# Walking the Interface of a Minibinder Against EF-Hand Calcium-Binding Domain-Containing Protein 11

The target is EF-hand calcium-binding domain-containing protein 11.

Target sequence: MFFSEARARSRTWEASPSEHRMWVEVFKACDEDHKGYLSREDFKIAVVMLFGYKPSKIEVDSVMSSVNPNTSGILLEGFLNIVRKKKEAQRYRNEVRHIFTAFDTYYRGFLTLEDFKKAFRQVAPKLPERTVLEVFREVDRDSDGHVSFRDFEYALNYGQKEA

Starting binder: MSQEEIREYLKIGLLALVAPRASKKILKKIFKEVYDTVESLKNVVGSEFLQDMLEDILDDFDDDDDDDDDFRRRRR

Folding the sequences together gives this model.
């Protein structure tokens, strides 16, 4: 998506020194055996500590396959890179949430065509109503007249077709 | 969120939703209306595809506001 691509360029965002130090301490805490790397189980614990959710098997498998395949686990540098990428994605979702909230003036948790029209009228009043309608129809994936946050987030990402 | 933040998020959302789905003519019209938002987007636009599209639109916007108005009055 256009917005998602813009976020990708900005992903040179760096953690503060205190955040970076905290990530290092989490690595050390999860490497209880002092192996110098995190096993699959150690990594799961680290994700819970840093992000508050238990990663799925698919997510963990993806991470394990993406790090150096010649090691038994995740080294500190690889761990820090994984955490940075996850934090960047979290920041992206928060920004998408802010955009969605700006459209959802009645705080209903979904957007209607009228919400789209109102928003577009405020910032681009010369835009043809036909275009607004066409965009709404594409974003409203199940055609129920209500654009959920998930539909909205998908629409912002899908437009990239990256690929 | 302040009223200014809301307006800026609306501009970003509008551009992000319309840019991949609208004709170049419509995009040029939109960018003329929300020009100041384009400056804030320069820091976040990273796709080669989107940069090429935006540069083409911005070149038309910056260079031919005076000239391309004549072409718009032509019947196709």
């Amino acid at each position: 998506m256009f917005f998602s691509e813009a976020r990708a360029r900005s992903r040179t965002w760096e953690a503060s020194p205190s955040e970076h130090r905290m990530w290092v301490e989490v690595f050390k805490a999860c490497d209880e055996d002092h192996k110098g790397y995190l096993s699959r189980e150690d990594f799961k614990i680290a994700v819970v500590m840093l992000f508050g959710y238990k990663p799925s098997k698919i997510e963990v498998d993806s991470v394990m396959s993406s790090v150096n395949p010649n090691t038994s686990g995740i080294l500190l540098e690889g761990f820090l890179n994984i955490v940075r990428k996850k934090k960047e994605a979290q920041r992206y979702r928060n920004e998408v949430r802010h955009i969605f909230t700006a459209f959802d003036t009645y705080y209903r948790g979904f957007l209607t065509l009228e919400d789209f029209k109102k928003a577009f009228r405020q910032v681009a009043p010369k835009l043809p109503e036909r275009t607004v309608l066409e965009v709404f129809r594409e974003v409203d994936r199940d055609s129920d007249g209500h654009v959920s946050f998930r539909d909205f987030e998908y629409a912002l990402n899908y437009g990239q077709k990256e690929a | 969120m302040s009223q200014e933040e809301i307006r800026e998020y609306l501009k970003i959302g509008l551009l992000a939703l319309v840019a991949p789905r609208a004709s170049k003519k419509i995009l040029k019209k939109i960018f003329k209306e929300v020009y100041d938002t384009v400056e804030s987007l320069k820091n976040v636009v990273g796709s080669e595809f989107l940069q090429d599209m935006l540069e083409d639109i911005l070149d038309d916007f910056d260079d031919d506001d005076d000239d391309d108005d004549d072409f718009r009055r032509r019947r196709r």

The binding verdicts below, like the structures, were computed from predicted interfaces; nothing was measured.

## Helix 1 and the loop that follows it

The first variant combined K11→N + R21→N + L50→D. In the starting design, the first running best, K11 packed against the target's V123. R21 packed against E138, formed a salt bridge with it, and hydrogen-bonded to the backbone of A155. L50 had no steady contact. The triple variant's interface was likely far worse than that of the running best, so the starting design stayed in place. No trustworthy pose emerged, so the new contacts cannot be read. Neutral asparagine cannot pair with E138's charge, which may have contributed, but the three mutations were never separated.

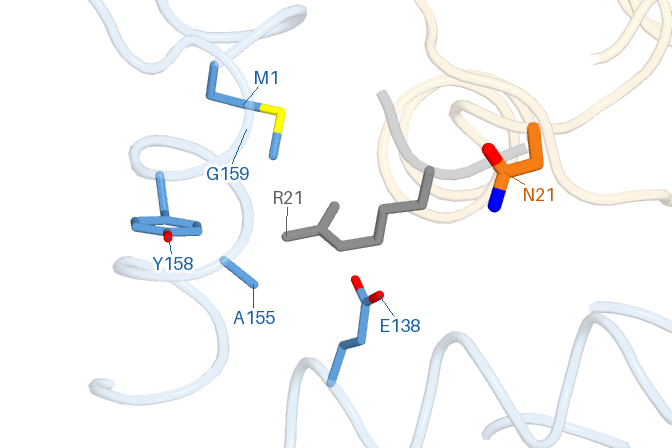
Close-up of R21→N, laid onto the earlier pose, with the old side chain gray, the new one orange, and target residues E138, A155, Y158, G159 and M1 blue. These views use one predicted model apiece and draw its polar contacts as dashes; some don't hold up in repeat predictions, and the text doesn't count them.

Next came Y9→F, a single mutation. Y9 hydrogen-bonded to the target's H98 and packed on H98 and I99. Against the running best, the Y9→F variant was predicted to lose on affinity by a wide margin, and it was set aside. The model gave no dependable placement for F9. Phenylalanine keeps the aromatic ring but lacks the hydroxyl, so the lost hydrogen bond to H98 is the likeliest reason.

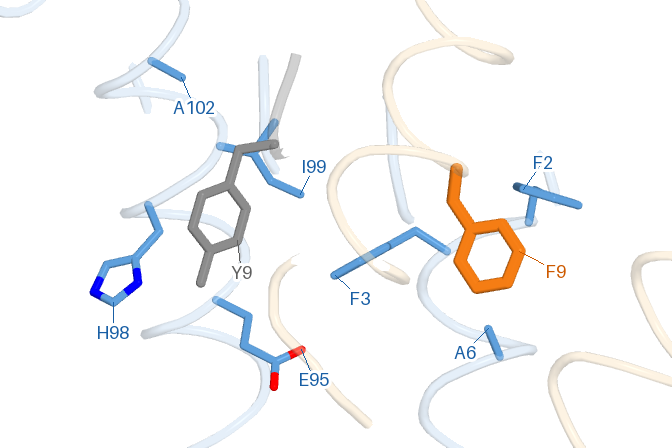
Close-up of Y9→F, laid onto the earlier pose, near target residues H98, I99, A102 and E95.

## Helix 2, and the middle of helix 1

E33→L changed a helix 2 residue that packed on the target's A124 and K126. All told, the E33→L variant was predicted to bind the target more weakly, and the running best did not change. Its pose was too uncertain to show what L33 touched. Leucine removed a negative charge close to the positive K126, which may be why.

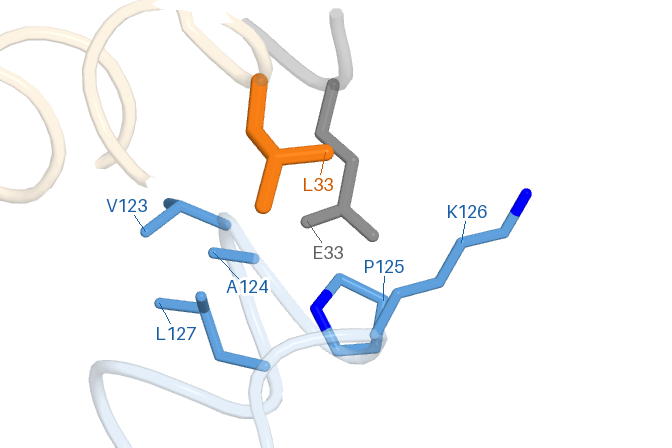
Close-up of E33→L beside target residues A124, K126, L127, V123 and P125.

The following variant paired L10→K + K29→M. L10 packed on the target's A102, F103, A119, Q122 and V123, while K29 made only slight contact with K126. The pair's interface was likely better than that of the running best, so K10 and M29 were both carried forward. The pose shifted. K10 kept A102, A119 and V123, gave up F103, and gained a hydrogen bond to Q122; M29 now packed on K126. Swapping K29 for methionine also removed a like charge near K126, which may have helped, though the share owed to each mutation is unknown.

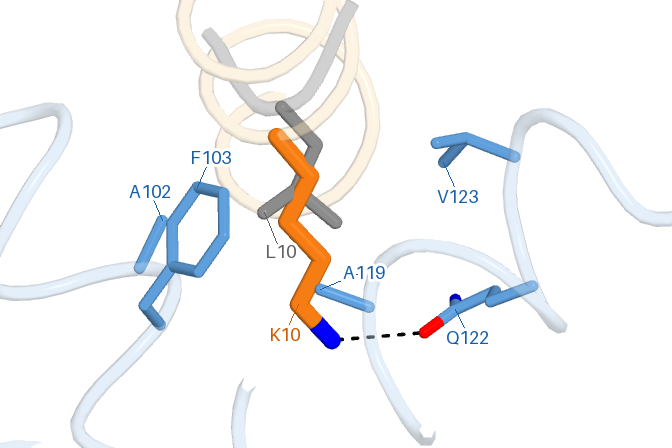
Close-up of L10→K among target residues A102, F103, A119, Q122 and V123.

A16→R was tried next. A16 had only light contact with the target's F3 and L156. Against the running best, the A16→R variant was predicted to tie on affinity, and it was not adopted. The pose moved again, and R16 packed on Y92 and L156, hydrogen-bonded to Y92, and formed a salt bridge with E95. The contacts don't explain why so many additions brought no predicted gain.

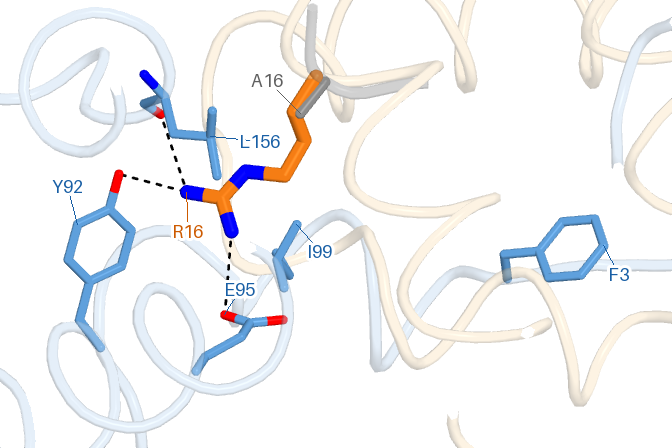
Close-up of A16→R near target residues Y92, E95, L156, F3 and I99.

## Where helix 1 and helix 3 meet the target

P20→A + F49→Y came as a pair. P20 had no steady contact at this stage, and F49 packed on the target's R7. All told, the pair was predicted to bind the target far more weakly, leaving the K10 and M29 design as the running best. There was no reliable pose to compare. Tyrosine differs from phenylalanine by one hydroxyl, and neither mutation's old contacts account for so large a drop.

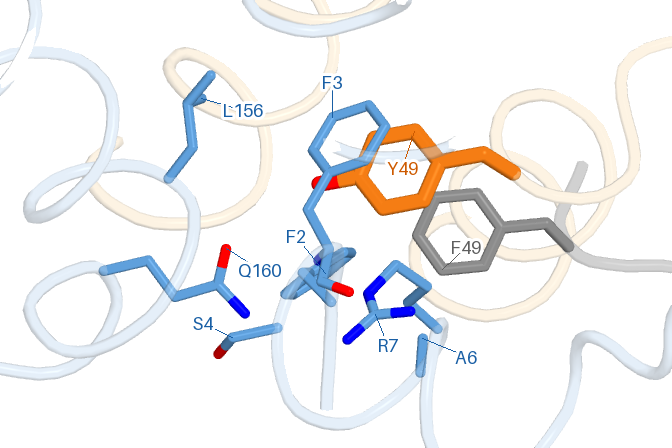
Close-up of F49→Y, laid onto the earlier pose, near target residues R7, F3, A6, L156, Q160, F2 and S4.

The next variant joined K11→I + L14→I + D60→F. K11 packed on the target's V123, L14 on F120 and V123, and D60 on nothing steady. The triple variant's interface was likely far better than that of the running best, and all three mutations were kept. In a shifted pose, I11 held V123, I14 added A119 to its old contacts, and F60 packed on F2. Elsewhere, M1 gained A102, A16 gained L156 and I26 gained L127, while K10 lost V123. Two charged side chains had given way to hydrophobic ones beside hydrophobic target residues, a plausible source of the gain, though it cannot be divided among the three.

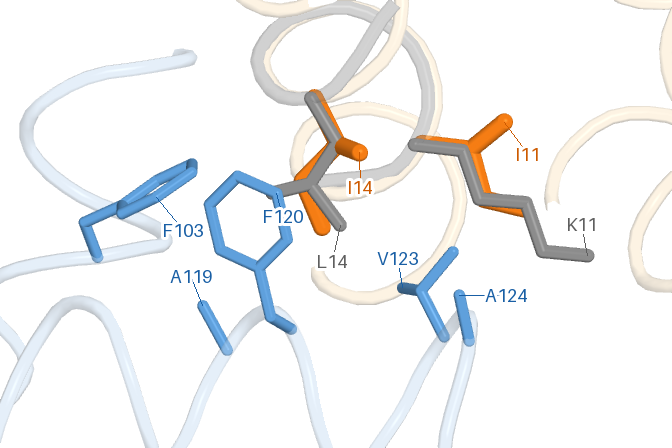
Close-up of L14→I and K11→I against target residues A119, F120, V123, F103 and A124.

## Helix 3 beside Y92 and F3

F49→L was a single mutation. F49 now packed on the target's Y92, N157 and Q160. Against the running best, the F49→L variant was predicted to lose on affinity, and it was dropped. The pose shifted and L49 packed on E95 instead. A16 lost L156, I26 lost L127, and G46 lost its backbone hydrogen bond to E95, though E33 gained one to the backbone of K126. Leucine is smaller and has no aromatic ring, so it probably could not replace phenylalanine's contacts.

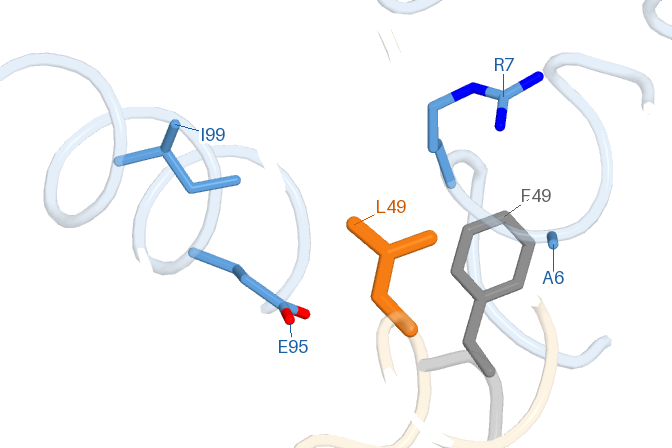
Close-up of F49→L, with the old binder laid onto the new pose, near target residues E95, I99, A6 and R7.

A16→I + I57→V followed. A16 packed on the target's L156, and I57 on F3. All told, the pair was predicted to bind the target more weakly, so both positions reverted. I16 still packed on L156, but V57 lost F3. I14 gained F103 and L17 gained A155, while R21 lost A155 and E48 lost its packing on E88. Valine is smaller than isoleucine, which may explain the missing F3 contact, but the pair was not split.

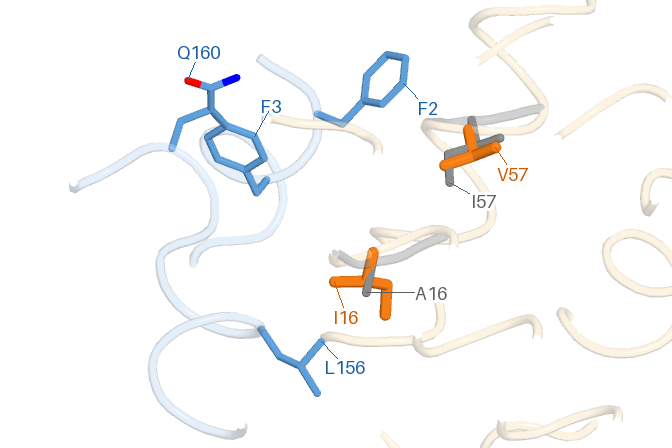
Close-up of A16→I and I57→V near target residues L156, F3, F2 and Q160.

The next variant carried M1→S + R21→K + D56→H. M1 packed on the target's T101 and A102. R21 packed on E138 and A155, with its salt bridge to E138 and hydrogen bond to the A155 backbone, and D56 packed on F3. The interface was likely worse than that of the running best, which again stood. S1 touched nothing steadily, and K21 kept only its packing on E138. H56 packed on F2, E5 and R9 and hydrogen-bonded to E5 and R9. A16 and M53 gained F3, and A19 gained F2, while E48 lost its contacts with E88. Small, polar serine is a poor stand-in for methionine's hydrophobic bulk, one possible cause among three mutations.

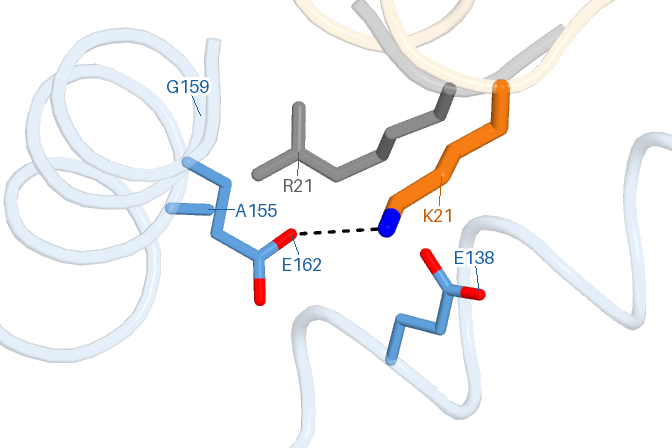
Close-up of R21→K near target residues E138, A155, G159 and E162.

## The helix 1 core, revisited

Y9→E + L17→N + K24→I reached into the core of helix 1. Y9 held the target's H98 and I99 as before, L17 packed on F116, F152 and L156, and K24 just grazed F2. Against the running best, this variant was predicted to lose on affinity by a wide margin, and none of it was kept. No pose was firm enough to interpret. Polar asparagine suits the hydrophobic F116, F152 and L156 poorly, but the Y9 mutation alone might account for much of the damage.

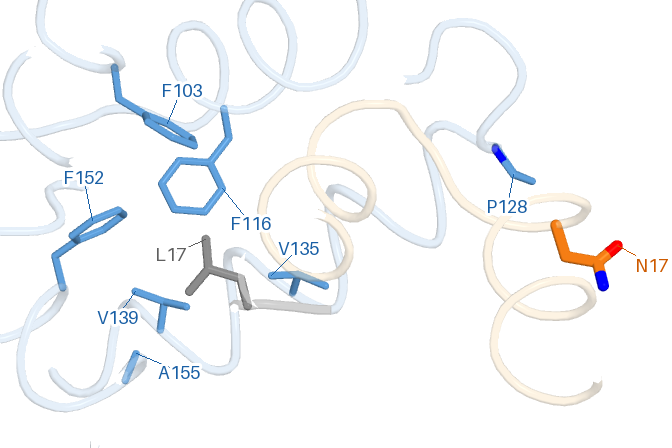
Close-up of L17→N, laid onto the earlier pose, near target residues F116, F152, F103, A155, P128, V135 and V139.

I14→A + F49→E + Q51→K came next. I14 packed on the target's A119, F120 and V123, F49 on Y92, N157 and Q160, and Q51 on nothing steady. All told, the variant was predicted to bind the target more weakly, and the running best held. The pose shifted. A14 kept only F120, E49 packed on R11 and formed a salt bridge with it, and K51 stayed without contact. K10 gained packing on Q122, and E33 a hydrogen bond to the K126 backbone. M1 lost A102, R21 lost A155, and G46 lost its backbone bond to E95. The new charge pairing probably did not repay the lost hydrophobic packing.

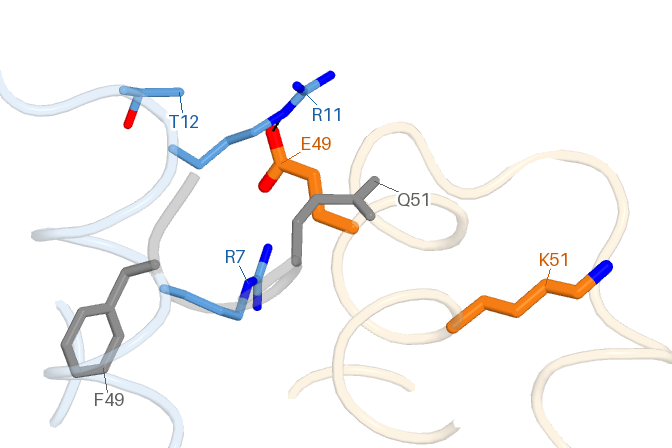
Close-up of F49→E and Q51→K, with the old binder laid onto the new pose, near target residues R11, R7 and T12.

Another variant combined Y9→E + V18→T + K24→M. Y9 bonded to the target's H98 and packed on H98 and I99, V18 packed on F120, and K24 brushed F2. The interface was likely far worse than that of the running best, and the variant was discarded. Its pose could not be trusted. Glutamate has no aromatic ring to stand in for tyrosine's, a likely factor, though the mutations were not isolated.

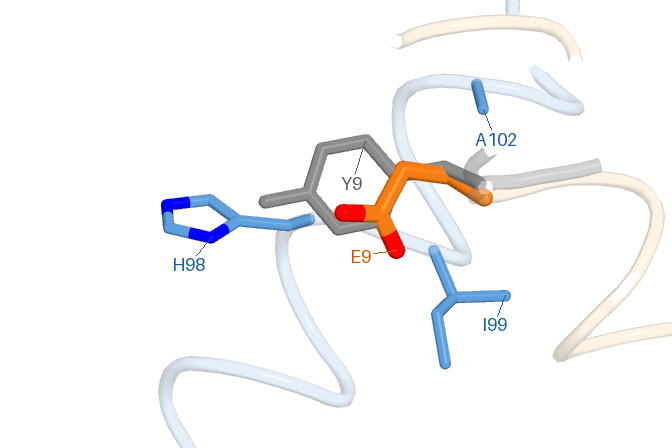
Close-up of Y9→E near target residues H98, I99 and A102.

I57→R stood alone. I57 packed on the target's F3. Against the running best, the I57→R variant was predicted to lose on affinity, and isoleucine stayed. In a shifted pose R57 found no steady contact. I14 gained F103, while A16 lost L156, R21 lost A155, and G46 lost its backbone bond to E95. A charged side chain is a poor match for hydrophobic F3, which probably explains the loss.

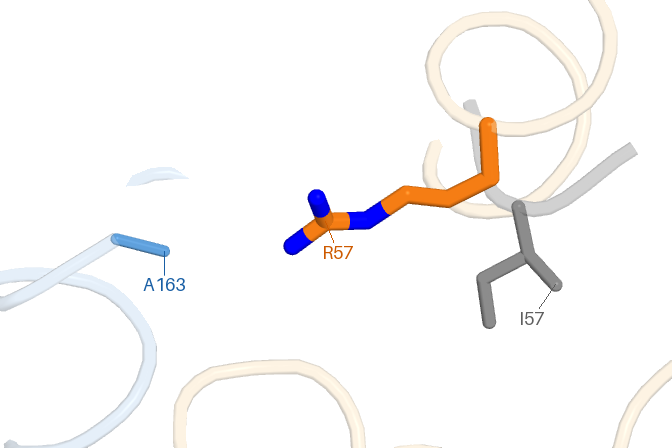
Close-up of I57→R, with the old binder laid onto the new pose, near target residue A163.

## Helix 2 and the loop before helix 3

I26→T + G46→E was the next pair. I26 packed on the target's L127, and G46 made a backbone hydrogen bond to E95. All told, the pair was predicted to bind the target no differently, and it was not carried forward. T26 made only faint contact with L127 and T131, E46 kept the backbone bond, and S47 lost R91. That bond does not depend on the side chain, which may be why position 46 took the change.

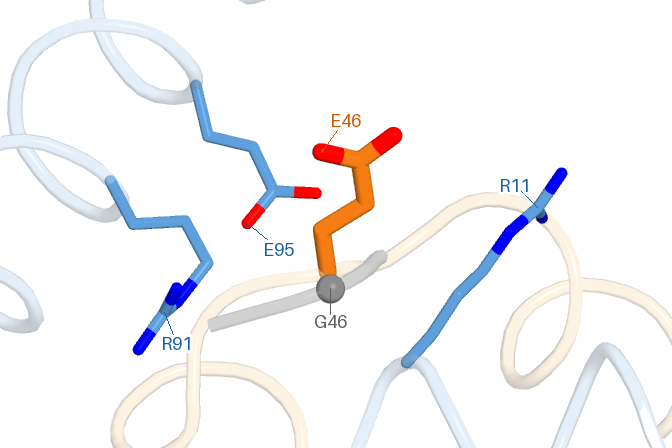
Close-up of G46→E near target residues E95, R91 and R11.

Y9→F + L17→A + R21→A followed. Y9 kept its bond and packing at the target's H98, with I99 alongside; L17 packed on F116, F152 and L156; R21 held E138 and A155 by packing, salt bridge and hydrogen bond. The interface was likely far worse than that of the running best, which remained. No dependable pose came back. Alanine is too small and uncharged to replace either leucine's bulk or arginine's charge, but Y9→F had already fared badly by itself.

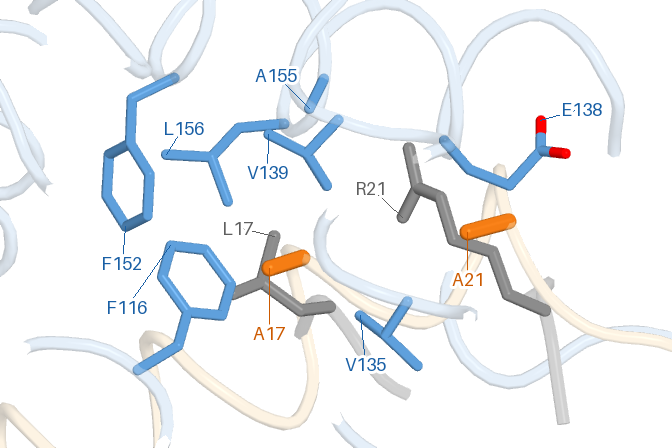
Close-up of L17→A and R21→A near target residues F116, F152, L156, E138, A155, V135 and V139.

The next variant held A19→I + G46→E + E48→N. A19 packed on the target's F3, and G46 had its backbone bond to E95. E48 packed on E88 and made a backbone hydrogen bond to it, despite the like charges lying close. Against the running best, this variant was predicted to lose on affinity, and it went no further. I19 still packed on F3, E46 lost its contact, and N48 only skimmed W13. I14 gained F103 and D56 gained A6, while M1 lost A102, A16 lost L156 and S47 lost R91. Removing the like charge at 48 evidently did not offset the other changes, which cannot be ranked.

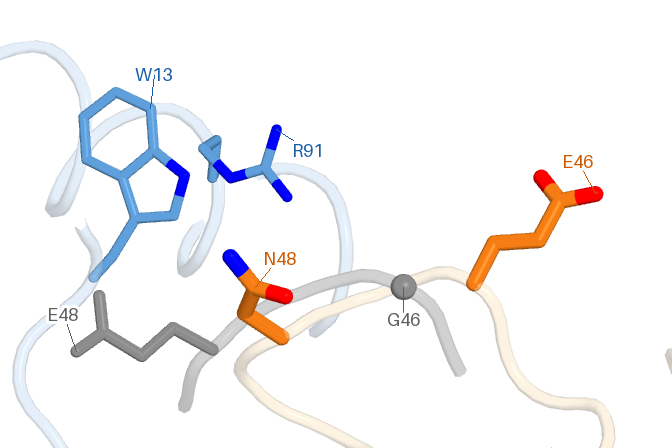
Close-up of E48→N and G46→E, with the old binder laid onto the new pose, near target residues W13 and R91.

I26→L + E55→S came after it. I26 packed on the target's L127, and E55 formed a salt bridge with R11. All told, the pair was predicted to bind the target more weakly, and both residues were restored. L26 had only a marginal contact with T131, and S55 had none. Uncharged serine cannot pair with R11, a probable but unisolated cause.

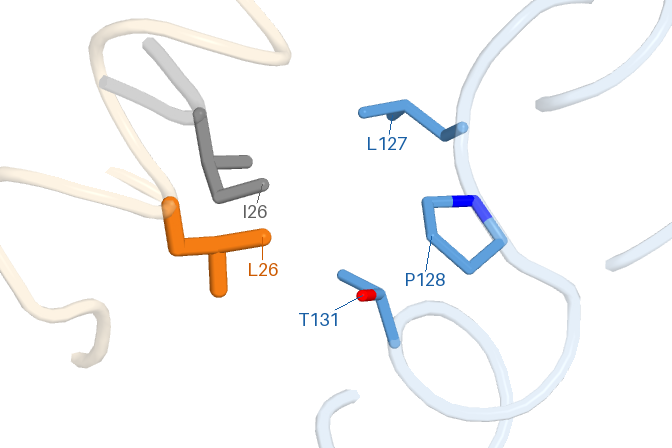
Close-up of I26→L near target residues L127, T131 and P128.

K24→L changed one residue that barely reached the target's F2. The K24→L variant's interface was likely better than that of the running best, and L24 was adopted. L24 itself still barely reached F2, while L17 gained A155 and F49 gained L156. The contacts at position 24 don't explain the improvement.

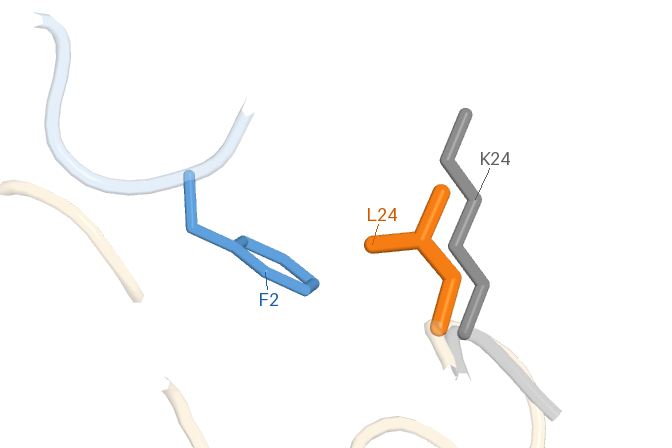
Close-up of K24→L near target residue F2.

That variant was the overall best, predicted to bind far more strongly than the starting design. It carries K10, I11, I14, L24, M29 and F60.

Final binder: MSQEEIREYKIIGILALVAPRASLKILKMIFKEVYDTVESLKNVVGSEFLQDMLEDILDFFDDDDDDDDDFRRRRR

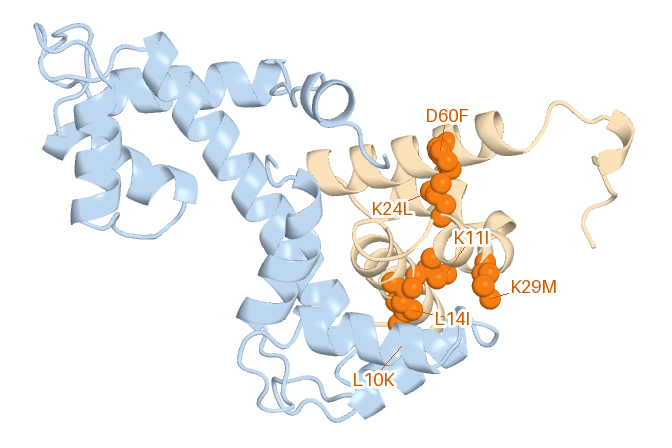
The whole final complex, with the target pale blue, the binder pale orange, and the side chains that differ from the start shown as orange spheres.

## What this target wants from a binder

The predictions favor a hydrophobic helix 1 with a few exact polar contacts. Position 9 gives the clearest lesson: keep tyrosine against H98 and I99, since even phenylalanine alone was predicted to be far worse. Leucine at 17 suits the pocket lined by F116, F152 and L156, though its replacements were only tried alongside Y9 mutations. Isoleucine at 11 and 14 fits V123 and its neighbors, and lysine at 10 can hydrogen-bond to Q122; these arrived with other mutations, so their separate worth is unproven.

At 21, arginine answers E138's charge. Every variant that replaced it was predicted to be weaker, but always in company. On helix 2, the predictions favor glutamate at 33, near K126, and leucine at 24, for reasons the contacts leave open.

Helix 3 needs phenylalanine at 49 and isoleucine at 57; leucine at the first and arginine at the second were each predicted to be weaker alone. Position 46 touches the target through its backbone, and glutamate there gave mixed results in combinations.

What to avoid is trading hydrophobic packing for charge, at 49 or 57 especially, and judging a mutation by its new contacts alone: arginine at 16 gained several, with no predicted benefit.